Side-chain changes in a minibinder against BacB

The starting design was an 87-residue minibinder that laid its third and fourth helices against the BacB protein of Bacillota. Every structure and effect described here was computed, not measured, with effects drawn from comparisons of predicted interfaces.

Target sequence: MDKQQELLDLLSKAYNDPKINEYEGLKDKLFECAKRLTTNETNIGEVCYKLSTINSEYLARHHFEMPKSIIELQKFVTKEGQKYRGWASIGIWS

Starting binder sequence: SHLELMADELARVLYGEGKKYIKADDFVEKADKVIKKYARYVDAELLEDIARKGAKIMEEIQGPNIDIDQLMDEVYLVVRVLEELAQ

Computed backbone of the complex, before any changes:
């Protein structure tokens, strides 16, 4: 399966999970990341790194109680974003 | 802050063994010991609950061998969040 399509599928599942409404602002952040993937020639690793950071913040704020849809998303984006994090340590982007 | 000092001590404990990975149960045990040392200054019951839940989620995300670098990133993020909520 294409990595971009797999990520979009995970984002769609999380976006449509009614439980994420309890997490203020998360739905909007997921939408913006999905939009960035589909409308720009953006490095998928960059989007994954951003998503992993967003999800980690919400996990911390909510005592690591989050829907399965977010945990599944986090499994994917953590792995893919780690590859990009090595690149980003050069400090070229912001 | 005492939360930052606590996290720094936890980092020394986790990195002091020279391992790259840790099991969830080992992390919880080490975190509980460090948290208890700061019990006069922090909400130890809350932090112990956060540590248990966080270890379980990290295990689900990464598998049985949790990367200590990623774990400590999460620990410092929790500290930052708790400091923000206290303001």
């Amino acid at each position: 399966m294409d990595k971009q399509q797999e990520l979009l599928d995970l984002l769609s599942k999380a976006y449509n999970d009614p439980k994420i409404n309890e997490y203020e602002g998360l739905k909007d952040k997921l939408f913006e990341c999905a939009k960035r993937l589909t409308t720009n020639e953006t490095n998928i690793g960059e989007v994954c790194y951003k998503l992993s950071t967003i999800n980690s913040e919400y996990l911390a704020r909510h005592h690591f109680e989050m829907p399965k849809s977010i945990i599944e998303l986090q499994k994917f984006v953590t792995k893919e974003g780690q590859k990009y994090r090595g690149w980003a340590s050069i400090g070229i982007w912001s | 802050s005492h939360l930052e000092l606590m996290a720094d001590e936890l980092a020394r404990v986790l990195y002091g063994e020279g391992k790259k990975y840790i099991k969830a149960d080992d992390f919880v045990e080490k975190a509980d010991k460090v948290i208890k040392k700061y019990a006069r200054y922090v909400d130890a019951e809350l932090l112990e609950d956060i540590a248990r839940k966080g270890a379980k989620i990290m295990e689900e995300i990464q598998g049985p061998n949790i990367d200590i670098d990623q774990l400590m990133d999460e620990v410092y993020l929790v500290v930052r969040v708790l400091e923000e909520l206290a303001q």

On binder helix 3, I50 lay against target H63 and F64, and I57 sat among target L59, F64 and I71. Binder K53 formed a salt bridge with target E65, while E60 and I61 rested on target I71 and Q74, respectively. On helix 4, E74 hydrogen-bonded to target S56 and touched F64, and binder L77, V78 and V81 covered target S56, A60, R61 and F64. Binder D73 and E84 formed salt bridges with target R85 and R61. This design served as the first incumbent, the best so far, on which changes were made and judged.

For the I57E/E84W design, predicted affinity fell far below that of the incumbent. No reliable pose emerged, so any explanation rests on the old contacts. The changes put a carboxylate into the hydrophobic patch around target L59 and removed the charge that had paired with target R61. Either could have been costly.

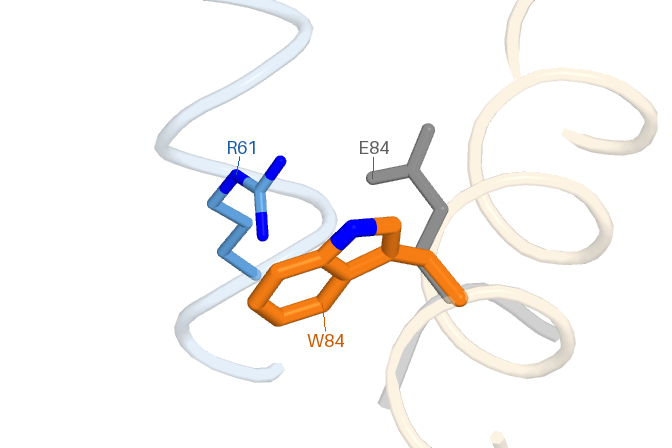
E84W overlaid on the incumbent's pose near target R61, with the old side chain gray, the new one orange and the target's residues blue. Each close-up shows one of several predicted models, with close polar atoms joined by dashes; a bond that most other predictions lack is treated as absent in the text.

With I57K/E84D, the modelled interaction suffered badly, and the binder could not be placed with confidence. Lysine brought the opposite charge to the same nonpolar patch, where shedding its water would presumably be costly too. Aspartate kept the negative charge facing target R61 but shortened its reach.

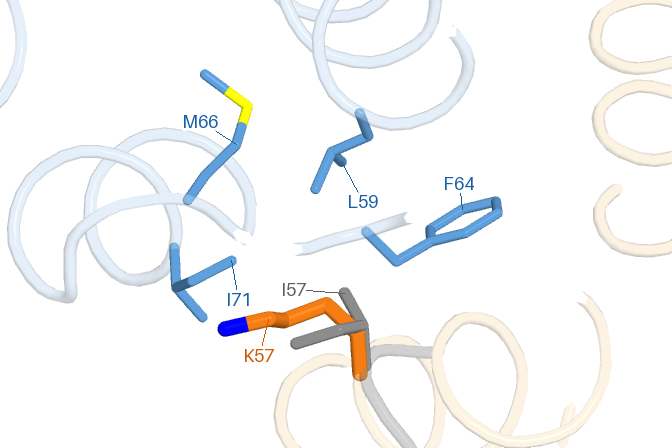
I57K overlaid on the incumbent's pose among target L59, F64, M66 and I71.

E84R, made alone, was predicted to reduce binding. The new arrangement was uncertain, but an arginine cannot replace glutamate in a salt bridge with target R61, and the two positive charges may have repelled each other.

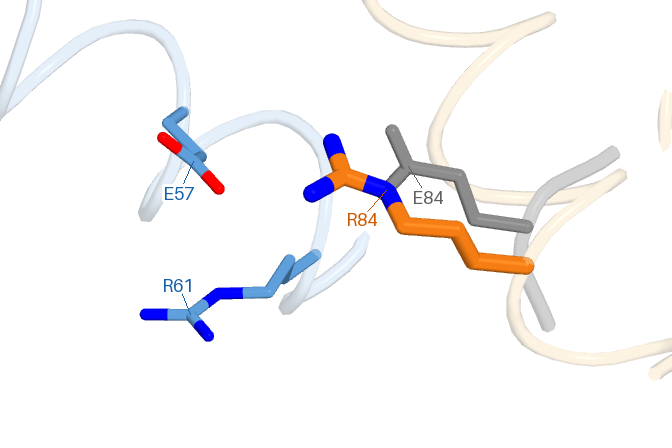
E84R beside target E57 and R61.

The prediction classed I50L as affinity-reducing on this incumbent. Isoleucine had met target H63 and F64, and leucine offers the same hydrophobic bulk with its branch one carbon farther out. With no dependable structure for the design, the contacts did not explain the loss.

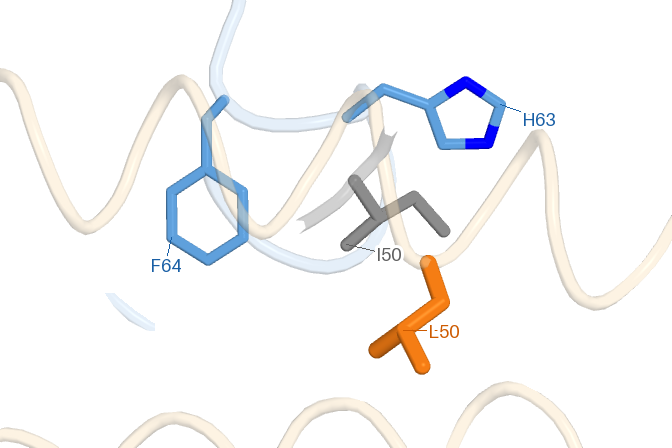
I50L superimposed on the incumbent's pose next to target H63 and F64.

For G54L/D73E, binding was expected to fall steeply, and the pose was unresolved. Binder G54, on helix 3, had only grazed target F64, yet there may have been little room for a side chain there. Lengthening D73 could also have disturbed its salt bridge with target R85; the two effects could not be separated.

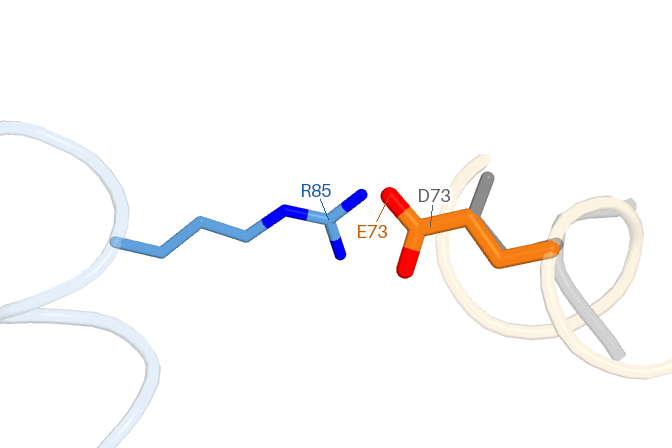
D73E overlaid on the incumbent's pose opposite target R85.

The complex bearing I57L was predicted to be looser than the incumbent's. Its geometry remained in doubt, but since the change preserved size and nonpolar character, the patch formed by target L59, F64 and I71 appeared to prefer the particular shape of isoleucine.

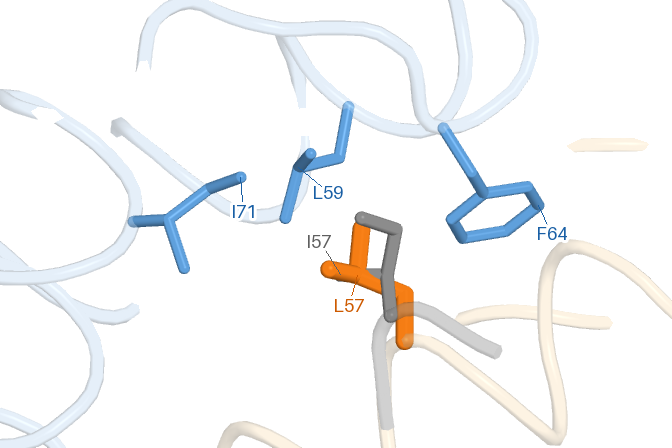
I57L among target L59, F64 and I71.

For the K53Y design, computed affinity fell, and no trustworthy pose was obtained. Lysine had lain along target E65 and paired with its carboxylate. A neutral, rigid tyrosine ring cannot supply that charge pairing, which plausibly accounted for the decline.

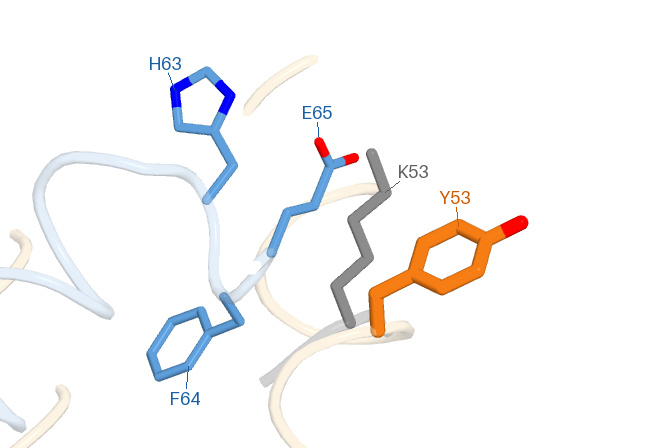
K53Y superimposed on the incumbent's pose near target H63, F64 and E65.

With E60V/E74H, the predicted interaction suffered heavily. Valine might not have reached target I71 as the longer glutamate had, and a histidine ring might have fitted poorly where binder E74 had met target S56 and F64. The design had no settled placement, and neither change could be singled out.

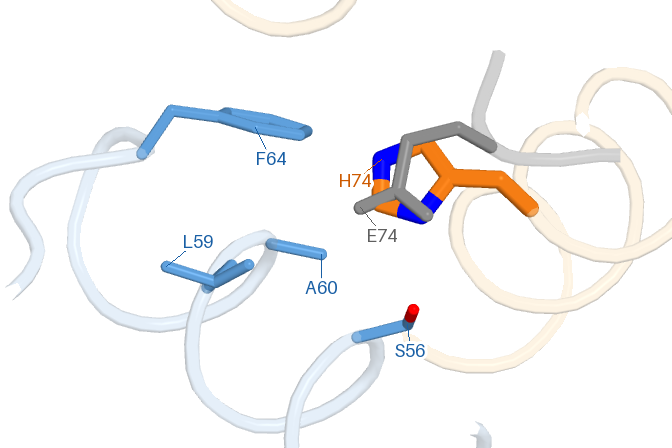
E74H with target S56, L59, A60 and F64.

The I57W/E84D pair was predicted to reduce binding, again without a clear pose. The loss was smaller than with I57K/E84D, which shared the aspartate. This suggested that the target's hydrophobic patch tolerated an oversized aromatic group more readily than a charge.

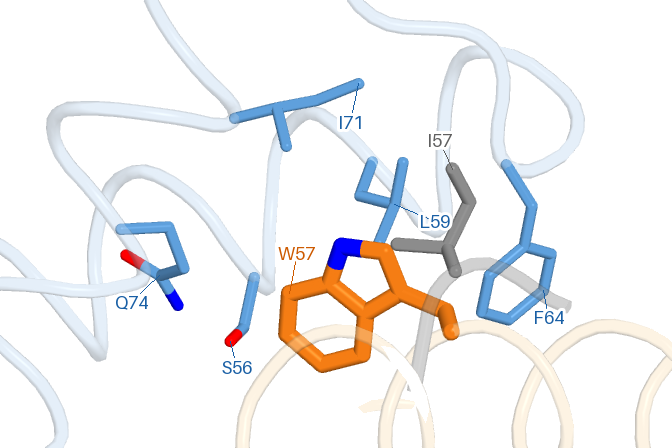
I57W with target S56, L59, F64, I71 and Q74.

I57W/Q70S was computed to be strongly affinity-reducing, and its new contacts could not be assigned. Tryptophan may have crowded the space that isoleucine had filled. Binder Q70, on helix 4, had only brushed target T78 and Q82, so the old contacts did not explain why this pairing fared worse than I57W/E84D.

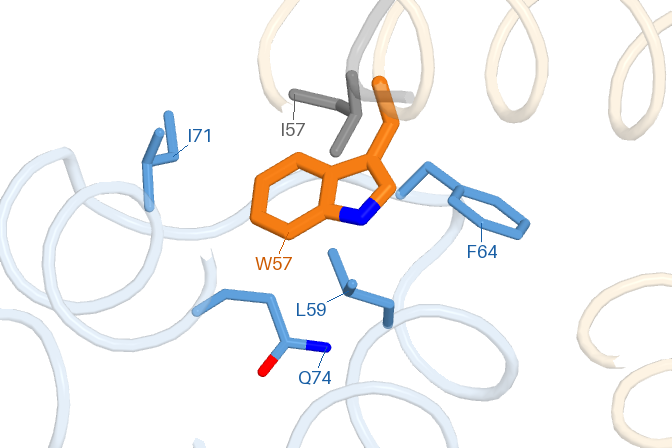
I57W against target L59, F64, I71 and Q74.

For Q70S/D73P, the model expected binding to fall sharply and gave no firm placement. Proline removed the charge that had paired with target R85. Lacking a backbone amide hydrogen, it may also have distorted helix 4, although a contribution from the serine could not be excluded.

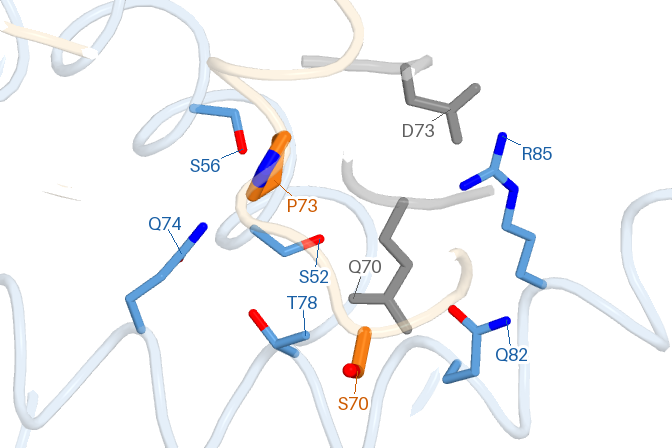
Q70S/D73P overlaid on the incumbent's pose, with target residues including S56, T78, Q82 and R85.

The complex bearing E74Q was predicted to be far tighter, and this design became the incumbent. Glutamine stayed against target S56 and F64, but its hydrogen bond now went to the backbone of S56. An amide can donate a hydrogen bond, as a carboxylate cannot, and is probably easier to bury beside a phenyl ring. Elsewhere, binder V81 gained contact with target A60, while I50 drew away from target H63 and K53 lost its packing against target E65.

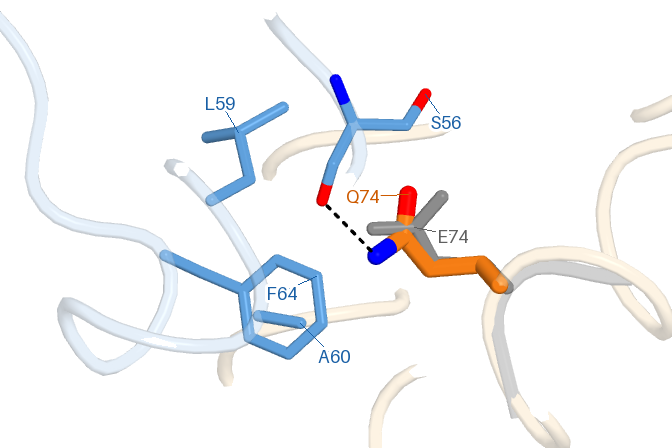
E74Q with target S56, L59, A60 and F64.

For I61S, made with E74Q in place, predicted affinity dropped far below the new incumbent's. Binder I61 had leaned on the target's own Q74. A small, polar serine probably left that surface poorly covered, though the modelled complex was too uncertain to show it.

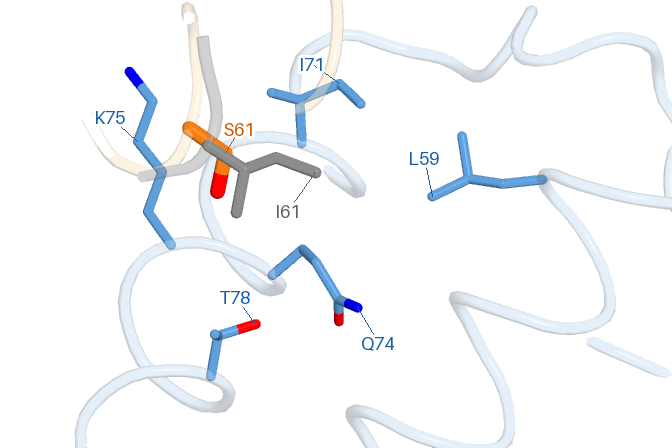
I61S superimposed on the incumbent's pose, with target residues including I71, Q74, K75 and T78.

With G54W, the computed interaction suffered severely, leaving no credible pose. This time the glycine was replaced on its own. Its slight contact with target F64 had made it look unimportant, but the absence of a side chain may have been what let helix 3 approach that ring.

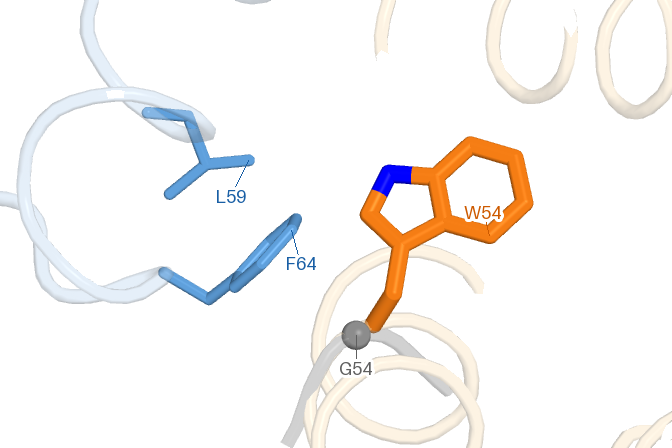
G54W beside target L59 and F64.

G54Y/D73Q was predicted to reduce binding greatly, and the binder's position was again ill-defined. In this incumbent, D73 made only marginal contact with target R85. Crowding of target F64 by tyrosine would agree with the other large replacements of G54, but the lost charge could also have mattered.

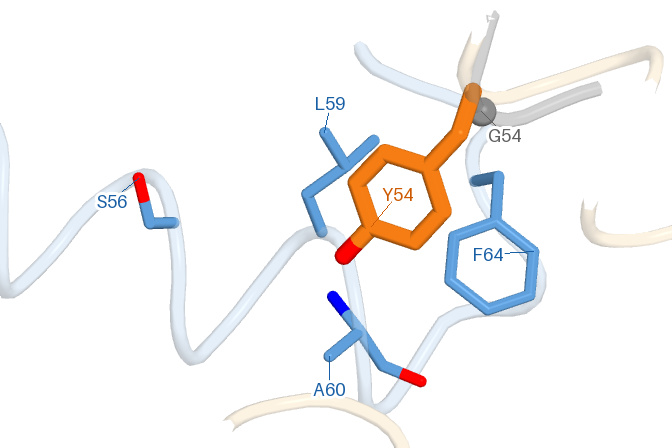
G54Y with target S56, L59, A60 and F64.

I50L, now made on the E74Q background, was classed as affinity-enhancing in the prediction and was carried forward. Isoleucine had been touching only target F64, whereas leucine reached H63 as well. Binder K53 also gained contact with target F64, and I61 with target T78. The same change had been unfavorable in the starting design, where isoleucine already reached both rings, so its value apparently depended on how the binder was seated.

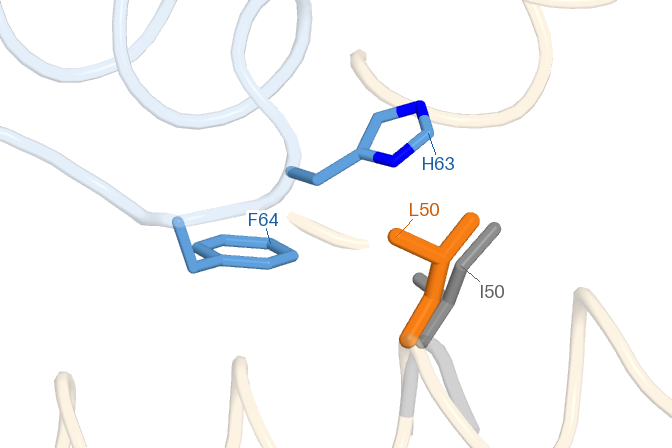
I50L next to target H63 and F64.

For binder Q74K, binding was expected to fall far below that of the I50L/E74Q incumbent. Glutamine had hydrogen-bonded to the backbone of target S56 and rested against F64; the lysine design could not be reliably positioned. With glutamate, histidine and lysine all appearing in poorer designs, this site seemed to favor a neutral amide.

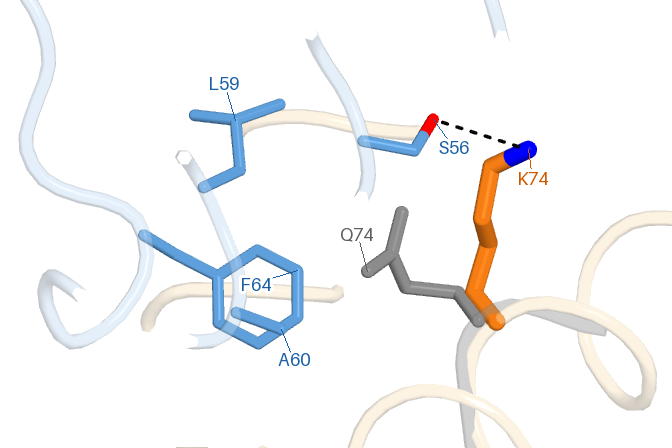
Binder Q74K with target S56, L59, A60 and F64.

The complex bearing Q70I/L85E was predicted to be tighter than the incumbent's, and both changes were kept. Binder Q70, which by now hydrogen-bonded to target Q82, gave way to an isoleucine that lay against the same residue. Farther along helix 4, L85 had made no consistent contact, and glutamate just reached target R61, perhaps adding a weak attraction. Binder L77 also gained contact with target E57. Neither change was tested alone, so the credit belonged to the pair.

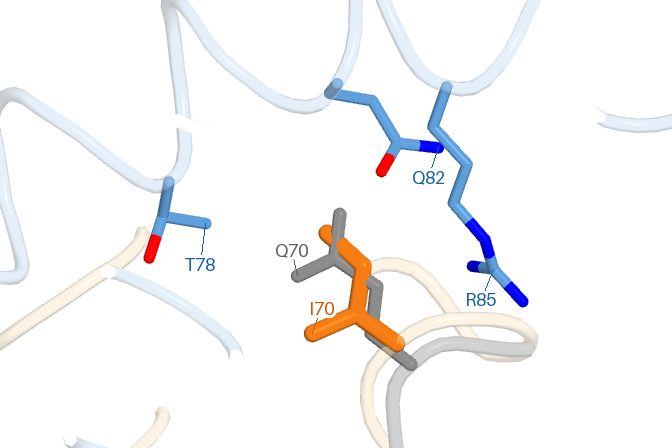
Q70I near target T78, Q82 and R85.

The best design overall thus carried I50L/Q70I/E74Q/L85E. It had a confidently modelled interface and was predicted to bind far better than the start.

Final binder sequence: SHLELMADELARVLYGEGKKYIKADDFVEKADKVIKKYARYVDAELLEDLARKGAKIMEEIQGPNIDIDILMDQVYLVVRVLEEEAQ

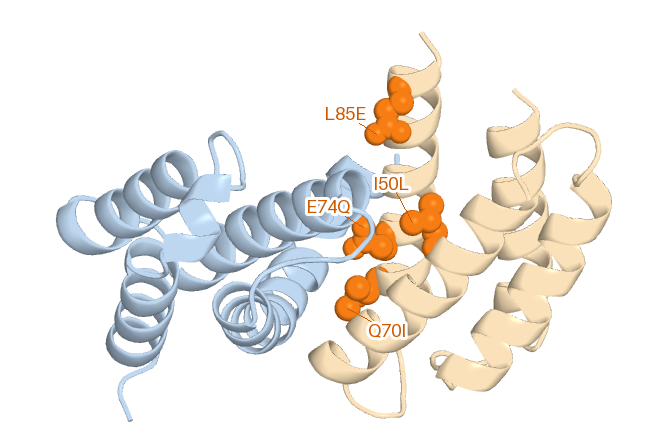
The final complex, with the target pale blue, the binder pale orange and the side chains of I50L/Q70I/E74Q/L85E as orange spheres.

Taken together, the predictions favored a closely fitted nonpolar surface around target F64 and its neighbors. On the binder, this meant isoleucine at 57 and 61, glycine at 54, and leucine at 50 once glutamine occupied 74. That glutamine, a neutral partner for the backbone of target S56, gave the largest predicted gain. Binder L77, V78 and V81 completed the surface but were never varied.

Around this core, the predictions favored complementary charges: binder K53 for target E65, E84 for target R61 and, less certainly, D73 for target R85. Binder I70 and E85 were favored together. The features to avoid were charge at 74, a small polar residue at 61, bulk at 54, departures from isoleucine at 57, loss of the charge pairs at 53 and 84, and probably proline within helix 4.